Q: Which surface of the target does this nanobody cover? The target is a TRAM domain-containing protein from Candidatus Hadarchaeia, and both chains are numbered sequentially from their first residue.
Target sequence: MKKISEYPGLKVYSDKAKYVGTVDDVLIDDKAGVIVGLAFGRREGKILSIPYKGVMAIGDIVLVRTRKPEGAE
Starting nanobody sequence: QVQLQESGGGLVQAGGSLRLSCAASGNISSNTFFGWYRQAPGKEREFVAGISRRDTFYADSVKGRFTISRDNAKNTVYLQMNSLKPEDTAVYYCAALDIDTEETYWGQGTQVTVSS

Predicted structure:
């Protein structure tokens, strides 16, 4: 069990051992009360994030699945 | 710099077991994630299992069959592979991910061949 305050600072790696980013914040659907993504901060005014369904596991790091391309890299 | 040397690969019958070792040397941070990855002919390299300071991680395809462990005194990581299947045939690579510096180091790989 993790508090939401423990998520910022976790390093995110893909299932190909590639560093993806460091969690900056947690994105919540406040109507449904569920986590929907992990944010890495902003680049050029947009929030960089991954969908929570792409998370394979969370512990000392976050492990994420490499998706089929939609421009990701 | 970190250097990784895999060992323990070989030929084994389906249903059998192998234990892989990954000996790490060099400047190894206590905050290092070690992972096993594999690549079958014609396939992309895929995650198998990993171990951080406090946690273990497994791909769904190996849960219950493979166990990762580490010996911190020897800087060595082990992958116990049980109930092996022909689809486990691959070159197995050890990787070290330094969480603090975000650097990744790879070993040269060890072949595992599972015959039916």
């Amino acid at each position: 069990m993790k508090k939401i305050s423990e998520y910022p600072g976790l390093k995110v790696y893909s299932d190909k051992a590639k560093y993806v980013g460091t969690v900056d914040d947690v994105l919540i659907d406040d109507k449904a009360g569920v986590i929907v993504g992990l944010a890495f901060g902003r680049r050029e005014g947009k929030i960089l994030s991954i969908p929570y369904k792409g998370v394979m596991a969370i512990g000392d790091i976050v492990l994420v699945r490499t998706r089929k391309p939609e421009g990701a890299e | 710099q970190v250097q990784l040397q895999e060992s323990g690969g070989g030929l084994v019958q389906a249903g059998g077991s192998l234990r892989l070792s990954c000996a790490a040397s060099g400047n190894i941070s206590s905050n290092t994630f070690f992972g096993w990855y594999r690549q079958a002919p014609g396939k992309e390299r895929e995650f198998v299992a990993g171990i951080s300071r406090r946690d273990t991680f497994y791909a769904d395809s190996v849960k219950g069959r493979f166990t990762i462990s580490r010996d911190n005194a020897k800087n060595t990581v082990y992958l116990q592979m049980n109930s092996l299947k022909p689809e486990d045939t691959a070159v197995y690579y050890c990787a070290a991910l330094d969480i603090d510096t975000e650097e990744t180091y790879w070993g040269q790989g060890t072949q595992v061949t599972v015959s039916s």

A: It covers a patch built from strand residues (K11, Y13, S14, M56, A57, I58, L63) and neighbouring loops (D15 to Y19, G59 to I61). The patch mixes greasy side chains with charged ones: lysines K11, K16 and K18, and acids D15 and D60. In the starting model, the binder's F33 (CDR1) and F57 (CDR2) rest on the greasy part, L97 (CDR3) sits against Y13 and A17, and E44 and E102 form salt bridges with K16 and K11. Everything here, structures and outcomes alike, is computed rather than measured: each substitution's effect is inferred from how a structure prediction model rates the interface.

Q: Take the starting design as the incumbent. What happens with D55E in CDR2 together with D100N in CDR3?

A: The D55E/D100N mutant is predicted to be deleterious, so the incumbent stays. D55 lies against the target's G59 and its side chain hydrogen-bonds to the backbone of D60, while D100 only grazes K11. The mutant has no reliable modelled placement, so its new contacts can't be read. One possible reason is that the longer E55 fits less well beside D60, but the pair leaves the blame unassigned.

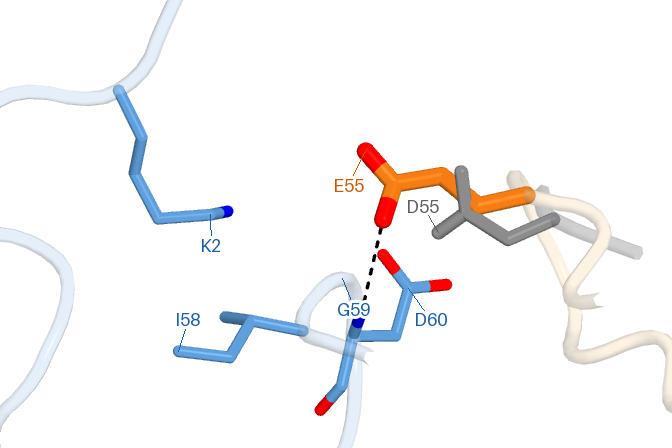
Close-up of D55E near the target's K2, I58, G59 and D60, with the old side chain gray, the new one orange and the target blue. Only one of the repeated predictions is pictured each time, with dashes for its possible hydrogen bonds; the text follows the consensus of the predictions, so the two can differ.

Q: And I99V, in the middle of CDR3?

A: Predicted to be neutral, so I99 remains. I99 touches K11 and I61, and its backbone hydrogen-bonds to K11. V99 keeps only the K11 packing, and E44's salt bridge with K16 also drops out of the model. Since the side chain shrinks only a little and stays greasy, a small effect is plausible.

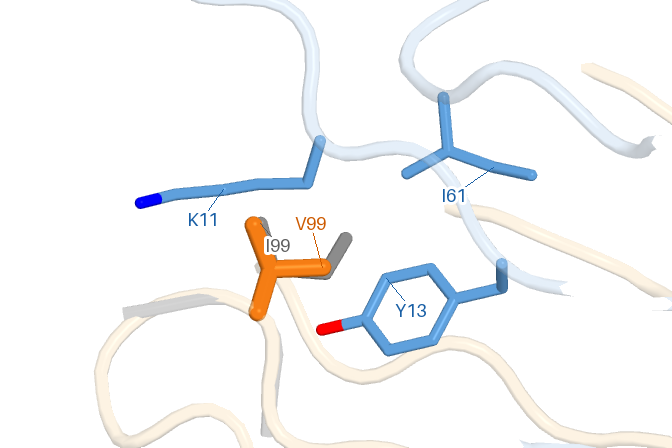
Close-up of I99V beside the target's K11, Y13 and I61.

Q: What about F33R in CDR1 with R54Y in CDR2?

A: This double mutant is predicted to be deleterious and is not kept. F33 packs against the target's I61; R54 touches D60 and bonds to it through its own backbone. No trustworthy pose emerges for the mutant. Putting a charge where an aromatic ring met greasy I61 is a likely problem, though R54Y could contribute too.

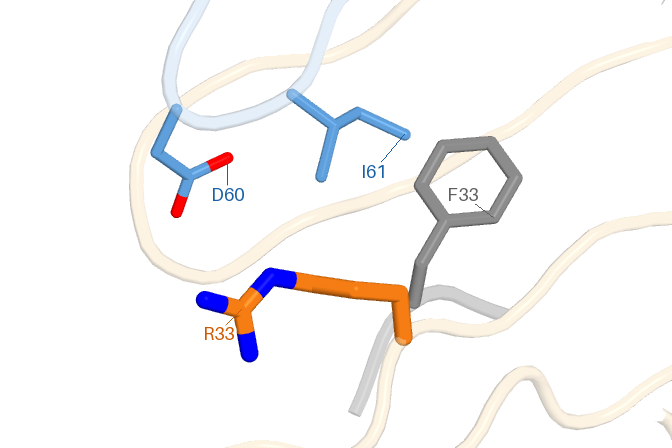
Close-up of F33R near the target's D60 and I61.

Q: Next, two CDR2 substitutions: S52Q and D55V.

A: Together they are predicted to be deleterious, and the incumbent holds. S52 hydrogen-bonds to the target's D60, and D55 bonds to that residue's backbone. The model is unsure where the mutant sits. V55 can't make a side-chain hydrogen bond, which may matter, but S52Q is not tested separately.

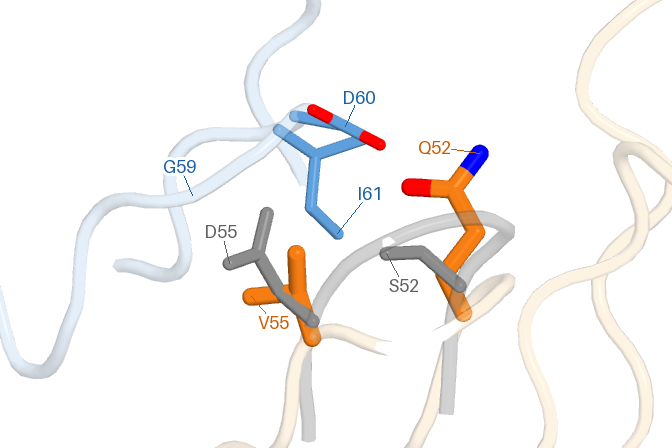
Close-up of S52Q and D55V near the target's G59, D60 and I61.

Q: T104F, late in CDR3, on its own?

A: The model predicts a deleterious effect, so T104 stays. Its side chain hydrogen-bonds to the backbone of the target's A17. Phenylalanine is much larger and cannot make that bond, which probably explains the drop, though the mutant's own placement is too uncertain to show it.

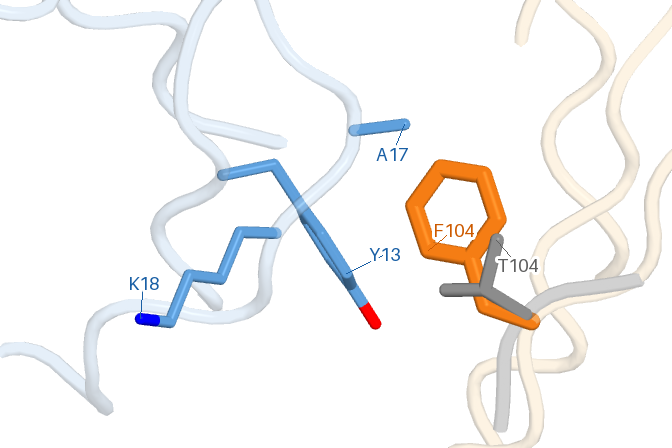
T104F laid onto the incumbent's pose, with the target's Y13, A17 and K18 drawn.

Q: L97R, also in CDR3?

A: Strongly deleterious, by prediction, and L97 is retained. The leucine nestles against the target's Y13 and A17. The mutant gets no dependable pose, but an arginine here would bring positive charge to a greasy contact with K16 and K18 close by, a plausible reason for so large a loss.

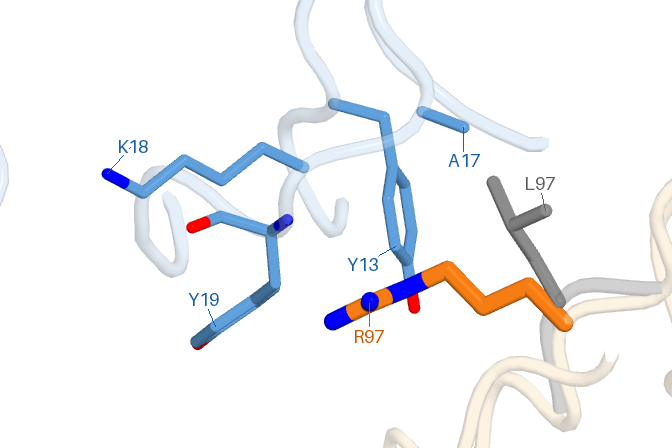
L97R laid onto the incumbent's pose, with the target's Y13, A17, K18 and Y19 drawn.

Q: D98S with T104K, both in CDR3?

A: That mutant is predicted to be deleterious and goes no further. D98 makes only a glancing contact with the target's Y13, whereas T104 holds the backbone of A17. The mutant's position is unresolved. The pair removes a negative charge and adds a positive one near lysines, which may be unfavourable; which substitution matters more is unknown.

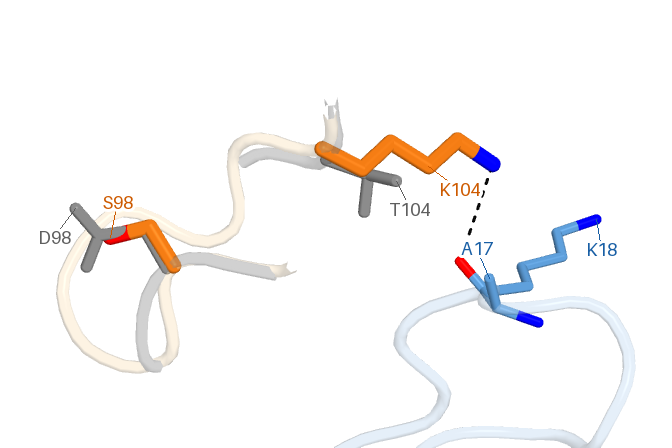
Close-up of D98S and T104K near the target's A17 and K18.

Q: Back in CDR2, S52A plus F57V?

A: Predicted to be deleterious, so neither is adopted. Here the new contacts are visible. A52 still touches the target's D60 but loses the hydrogen bond. V57 keeps A57 and picks up L63, but gives up G59 and I61. R53 gains a salt bridge with D60, evidently without making up the difference. The smaller V57 offering less greasy surface is one reading, but the two substitutions are not separated.

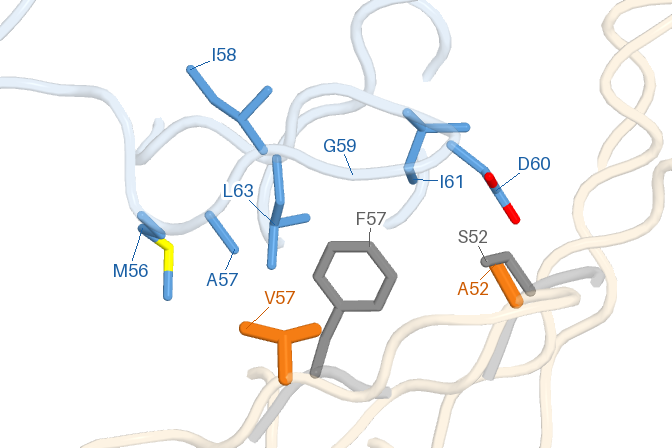
Close-up of S52A and F57V against the target's M56, A57, I58, G59, D60, I61 and L63.

Q: I99A, at the CDR3 position seen earlier with valine?

A: This one is predicted to be beneficial, and I99A becomes part of the incumbent. A99 packs against the target's K11, Y13 and Y19, and F33 now reaches Y13 as well. There are losses: the residue's backbone bond to K11 and E102's salt bridge with K11 both vanish from the model. A smaller side chain may simply fit this spot better.

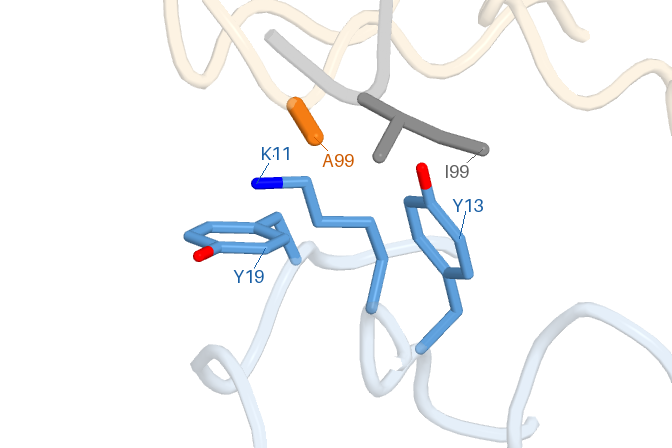
I99A, with the old binder laid onto the new pose, beside the target's K11, Y13 and Y19.

Q: On that incumbent, N31I in CDR1 with T104F in CDR3?

A: Strongly deleterious, the model predicts, so both are dropped. N31 lightly touches the target's Y13, and T104 packs on A17 while bonding to its backbone. The mutant has no convincing pose. T104F is also predicted to be harmful alone in the starting design, so the loss of its polar contact likely contributes; N31I's share is unknown.

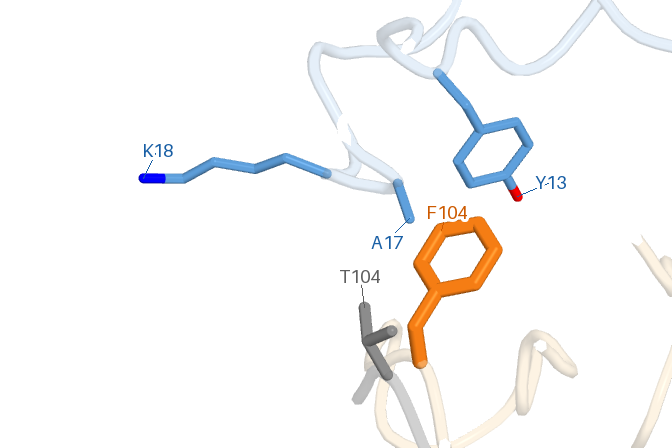
Close-up of T104F near the target's Y13, A17 and K18.

Q: L97I and T104S, both in CDR3?

A: The pair is predicted to be beneficial, and both substitutions carry forward. I97 keeps the target's Y13 and A17 and adds K18 and Y19. S104 retains the hydrogen bond to A17's backbone while losing the packing on A17. Both changes preserve the character of the original side chain, which may be why they are tolerated, but the gain cannot be credited to either one.

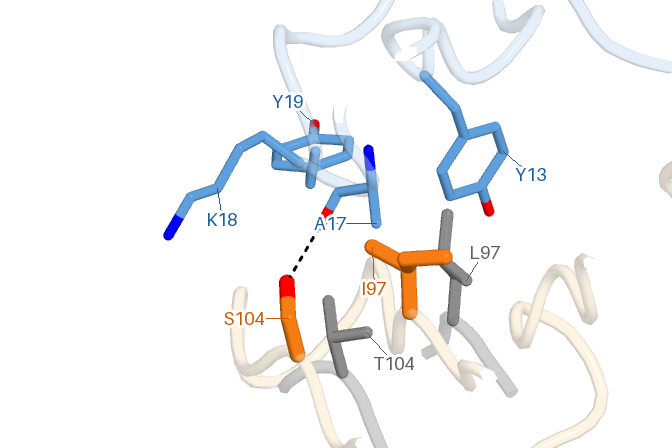
Close-up of L97I and T104S near the target's Y13, A17, K18 and Y19.

Q: F57Y in CDR2?

A: Predicted to be neutral, so F57 stays. Y57 holds the same packing on the target's A57, G59 and I61, and adds hydrogen bonds to D60 and to the backbone of D60 and I61. D55 meanwhile loses its packing on D60. The ring is conserved, which fits the lack of harm; the contacts don't explain why the extra bonds bring no gain.

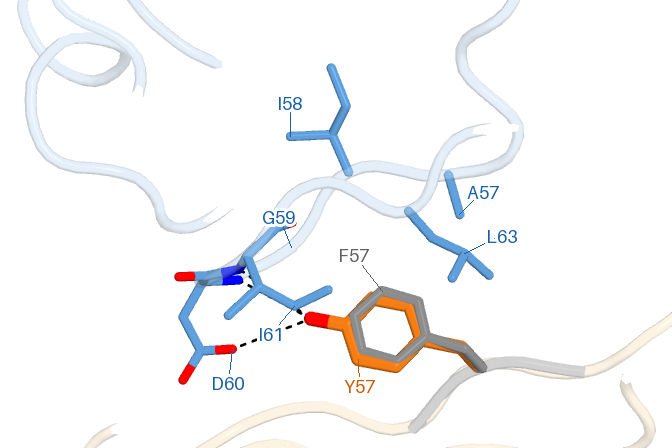
Close-up of F57Y against the target's A57, I58, G59, D60, I61 and L63.

Q: S29D with F33W, both in CDR1?

A: Beneficial, according to the prediction, and both join the incumbent. W33 keeps the target's Y13 and I61 and extends to L63, as a larger aromatic side chain plausibly can. Residue 29 has no steady target contact before or after. Elsewhere, the backbones of A99 and R53 gain hydrogen bonds to K11 and D60, while N31 loses one to Y13. W33 offers the more visible explanation, but a contribution from S29D can't be excluded.

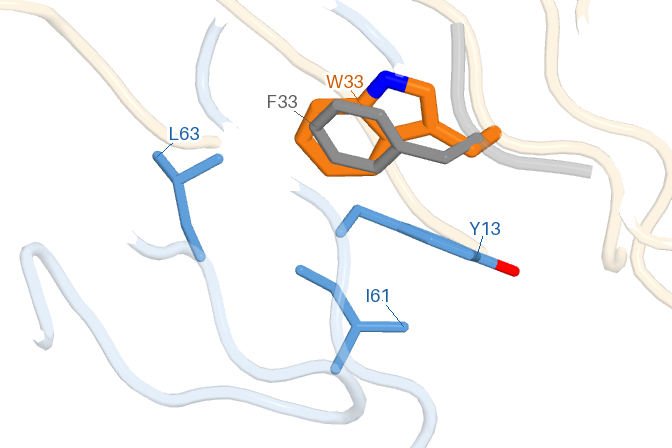
Close-up of F33W against the target's Y13, I61 and L63.

Q: I97L and S104D in CDR3?

A: This mutant is predicted to be strongly deleterious, and I97 and S104 remain. L97 trades the target's A17 for Y19. D104 swaps its bond to A17's backbone for a salt bridge with K18, a sensible pairing of charges that still fails to rescue the design. E102's salt bridge with K11 disappears too. The contacts don't fully account for so large a drop, nor say which substitution drives it.

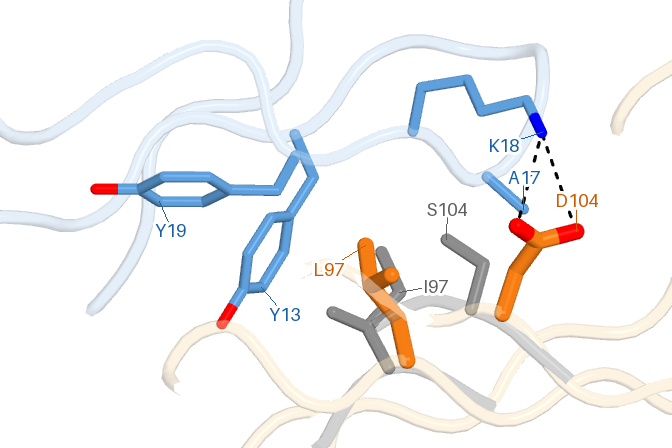
Close-up of I97L and S104D near the target's Y13, A17, K18 and Y19.

Q: W33K, alone in CDR1?

A: Predicted to be strongly deleterious, so W33 is kept. K33 still packs on the target's Y13 and gains a hydrogen bond to it, but contact with I61 and L63 is gone. A charged, flexible chain is probably a poor substitute for a broad aromatic one over greasy residues.

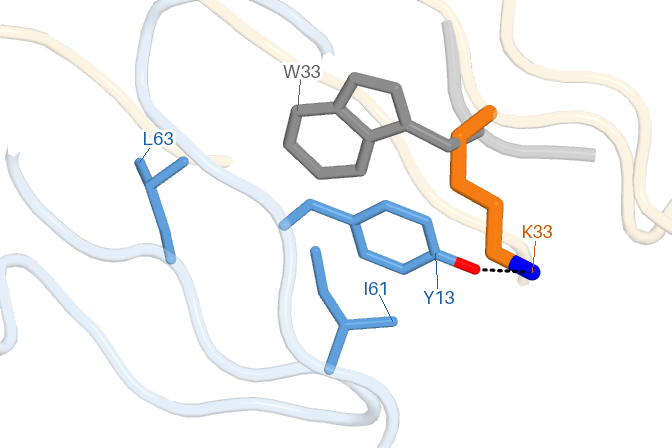
Close-up of W33K against the target's Y13, I61 and L63.

Q: S52D with R54Y in CDR2?

A: The prediction is strongly deleterious, and neither is taken up. S52 packs on the target's I61 and hydrogen-bonds to D60; R54 bonds to D60 through its backbone. The mutant can't be placed with confidence. An aspartate at 52 would probably be repelled by D60, though R54Y may also do damage.

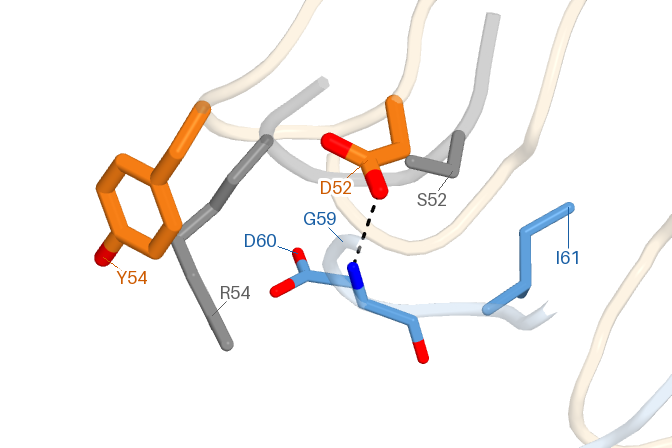
Close-up of S52D and R54Y near the target's G59, D60 and I61.

Q: And A99L in CDR3?

A: Strongly deleterious again by prediction, leaving A99 in place. Its backbone hydrogen-bonds to the target's K11 in the incumbent, and the mutant has no settled pose to compare. Leucine's extra bulk at a spot where alanine fits is the likeliest cause.

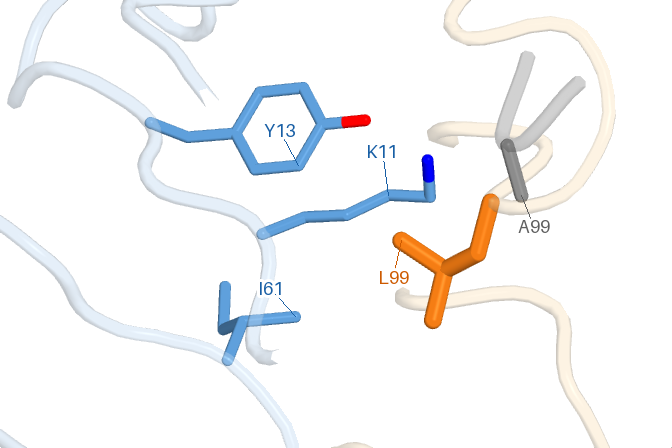
Close-up of A99L near the target's K11, Y13 and I61.

Q: Which design stands as the overall best?

A: The incumbent carrying S29D, F33W, L97I, I99A and T104S, predicted to be far better than the start.
Final nanobody sequence: QVQLQESGGGLVQAGGSLRLSCAASGNIDSNTWFGWYRQAPGKEREFVAGISRRDTFYADSVKGRFTISRDNAKNTVYLQMNSLKPEDTAVYYCAAIDADTEESYWGQGTQVTVSS

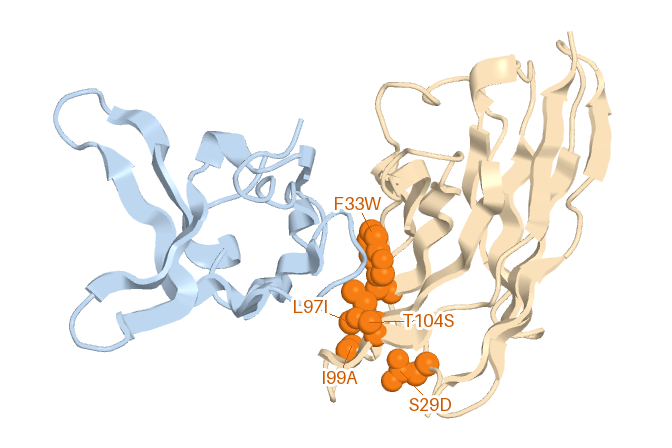
The whole final complex, target pale blue and binder pale orange, with the side chains that differ from the start as orange spheres.

Q: So what does this target want from a binder?

A: The predictions favor a broad aromatic at 33, over the target's Y13, I61 and L63: tryptophan arrives in a beneficial pair, and replacing it with lysine alone is strongly deleterious. Position 57 also favors an aromatic, with F and Y about equal; valine fares worse, though only alongside S52A.

In CDR3, position 97 wants a greasy side chain against Y13 and A17, and arginine there is to be avoided. Isoleucine is part of the best design, but its edge over leucine is never isolated. Position 99 wants to be small: alanine beats isoleucine, valine merely matches isoleucine, and leucine is badly tolerated in place of alanine. Position 104 suits a small hydroxyl side chain, T or S, that reaches A17's backbone. Phenylalanine is harmful there, while lysine and aspartate appear only in losing pairs.

Around D60, the safest course is to keep S52 and D55, whose side chains hydrogen-bond to that residue or its backbone. Every substitution tried at either position is in a losing pair, so the individual costs remain uncertain, as does that of R54Y. E102, facing K11, is a reasonable charge match to preserve, but it is never varied itself. Opposite charge alone is no guarantee, as the new salt bridge to K18 shows.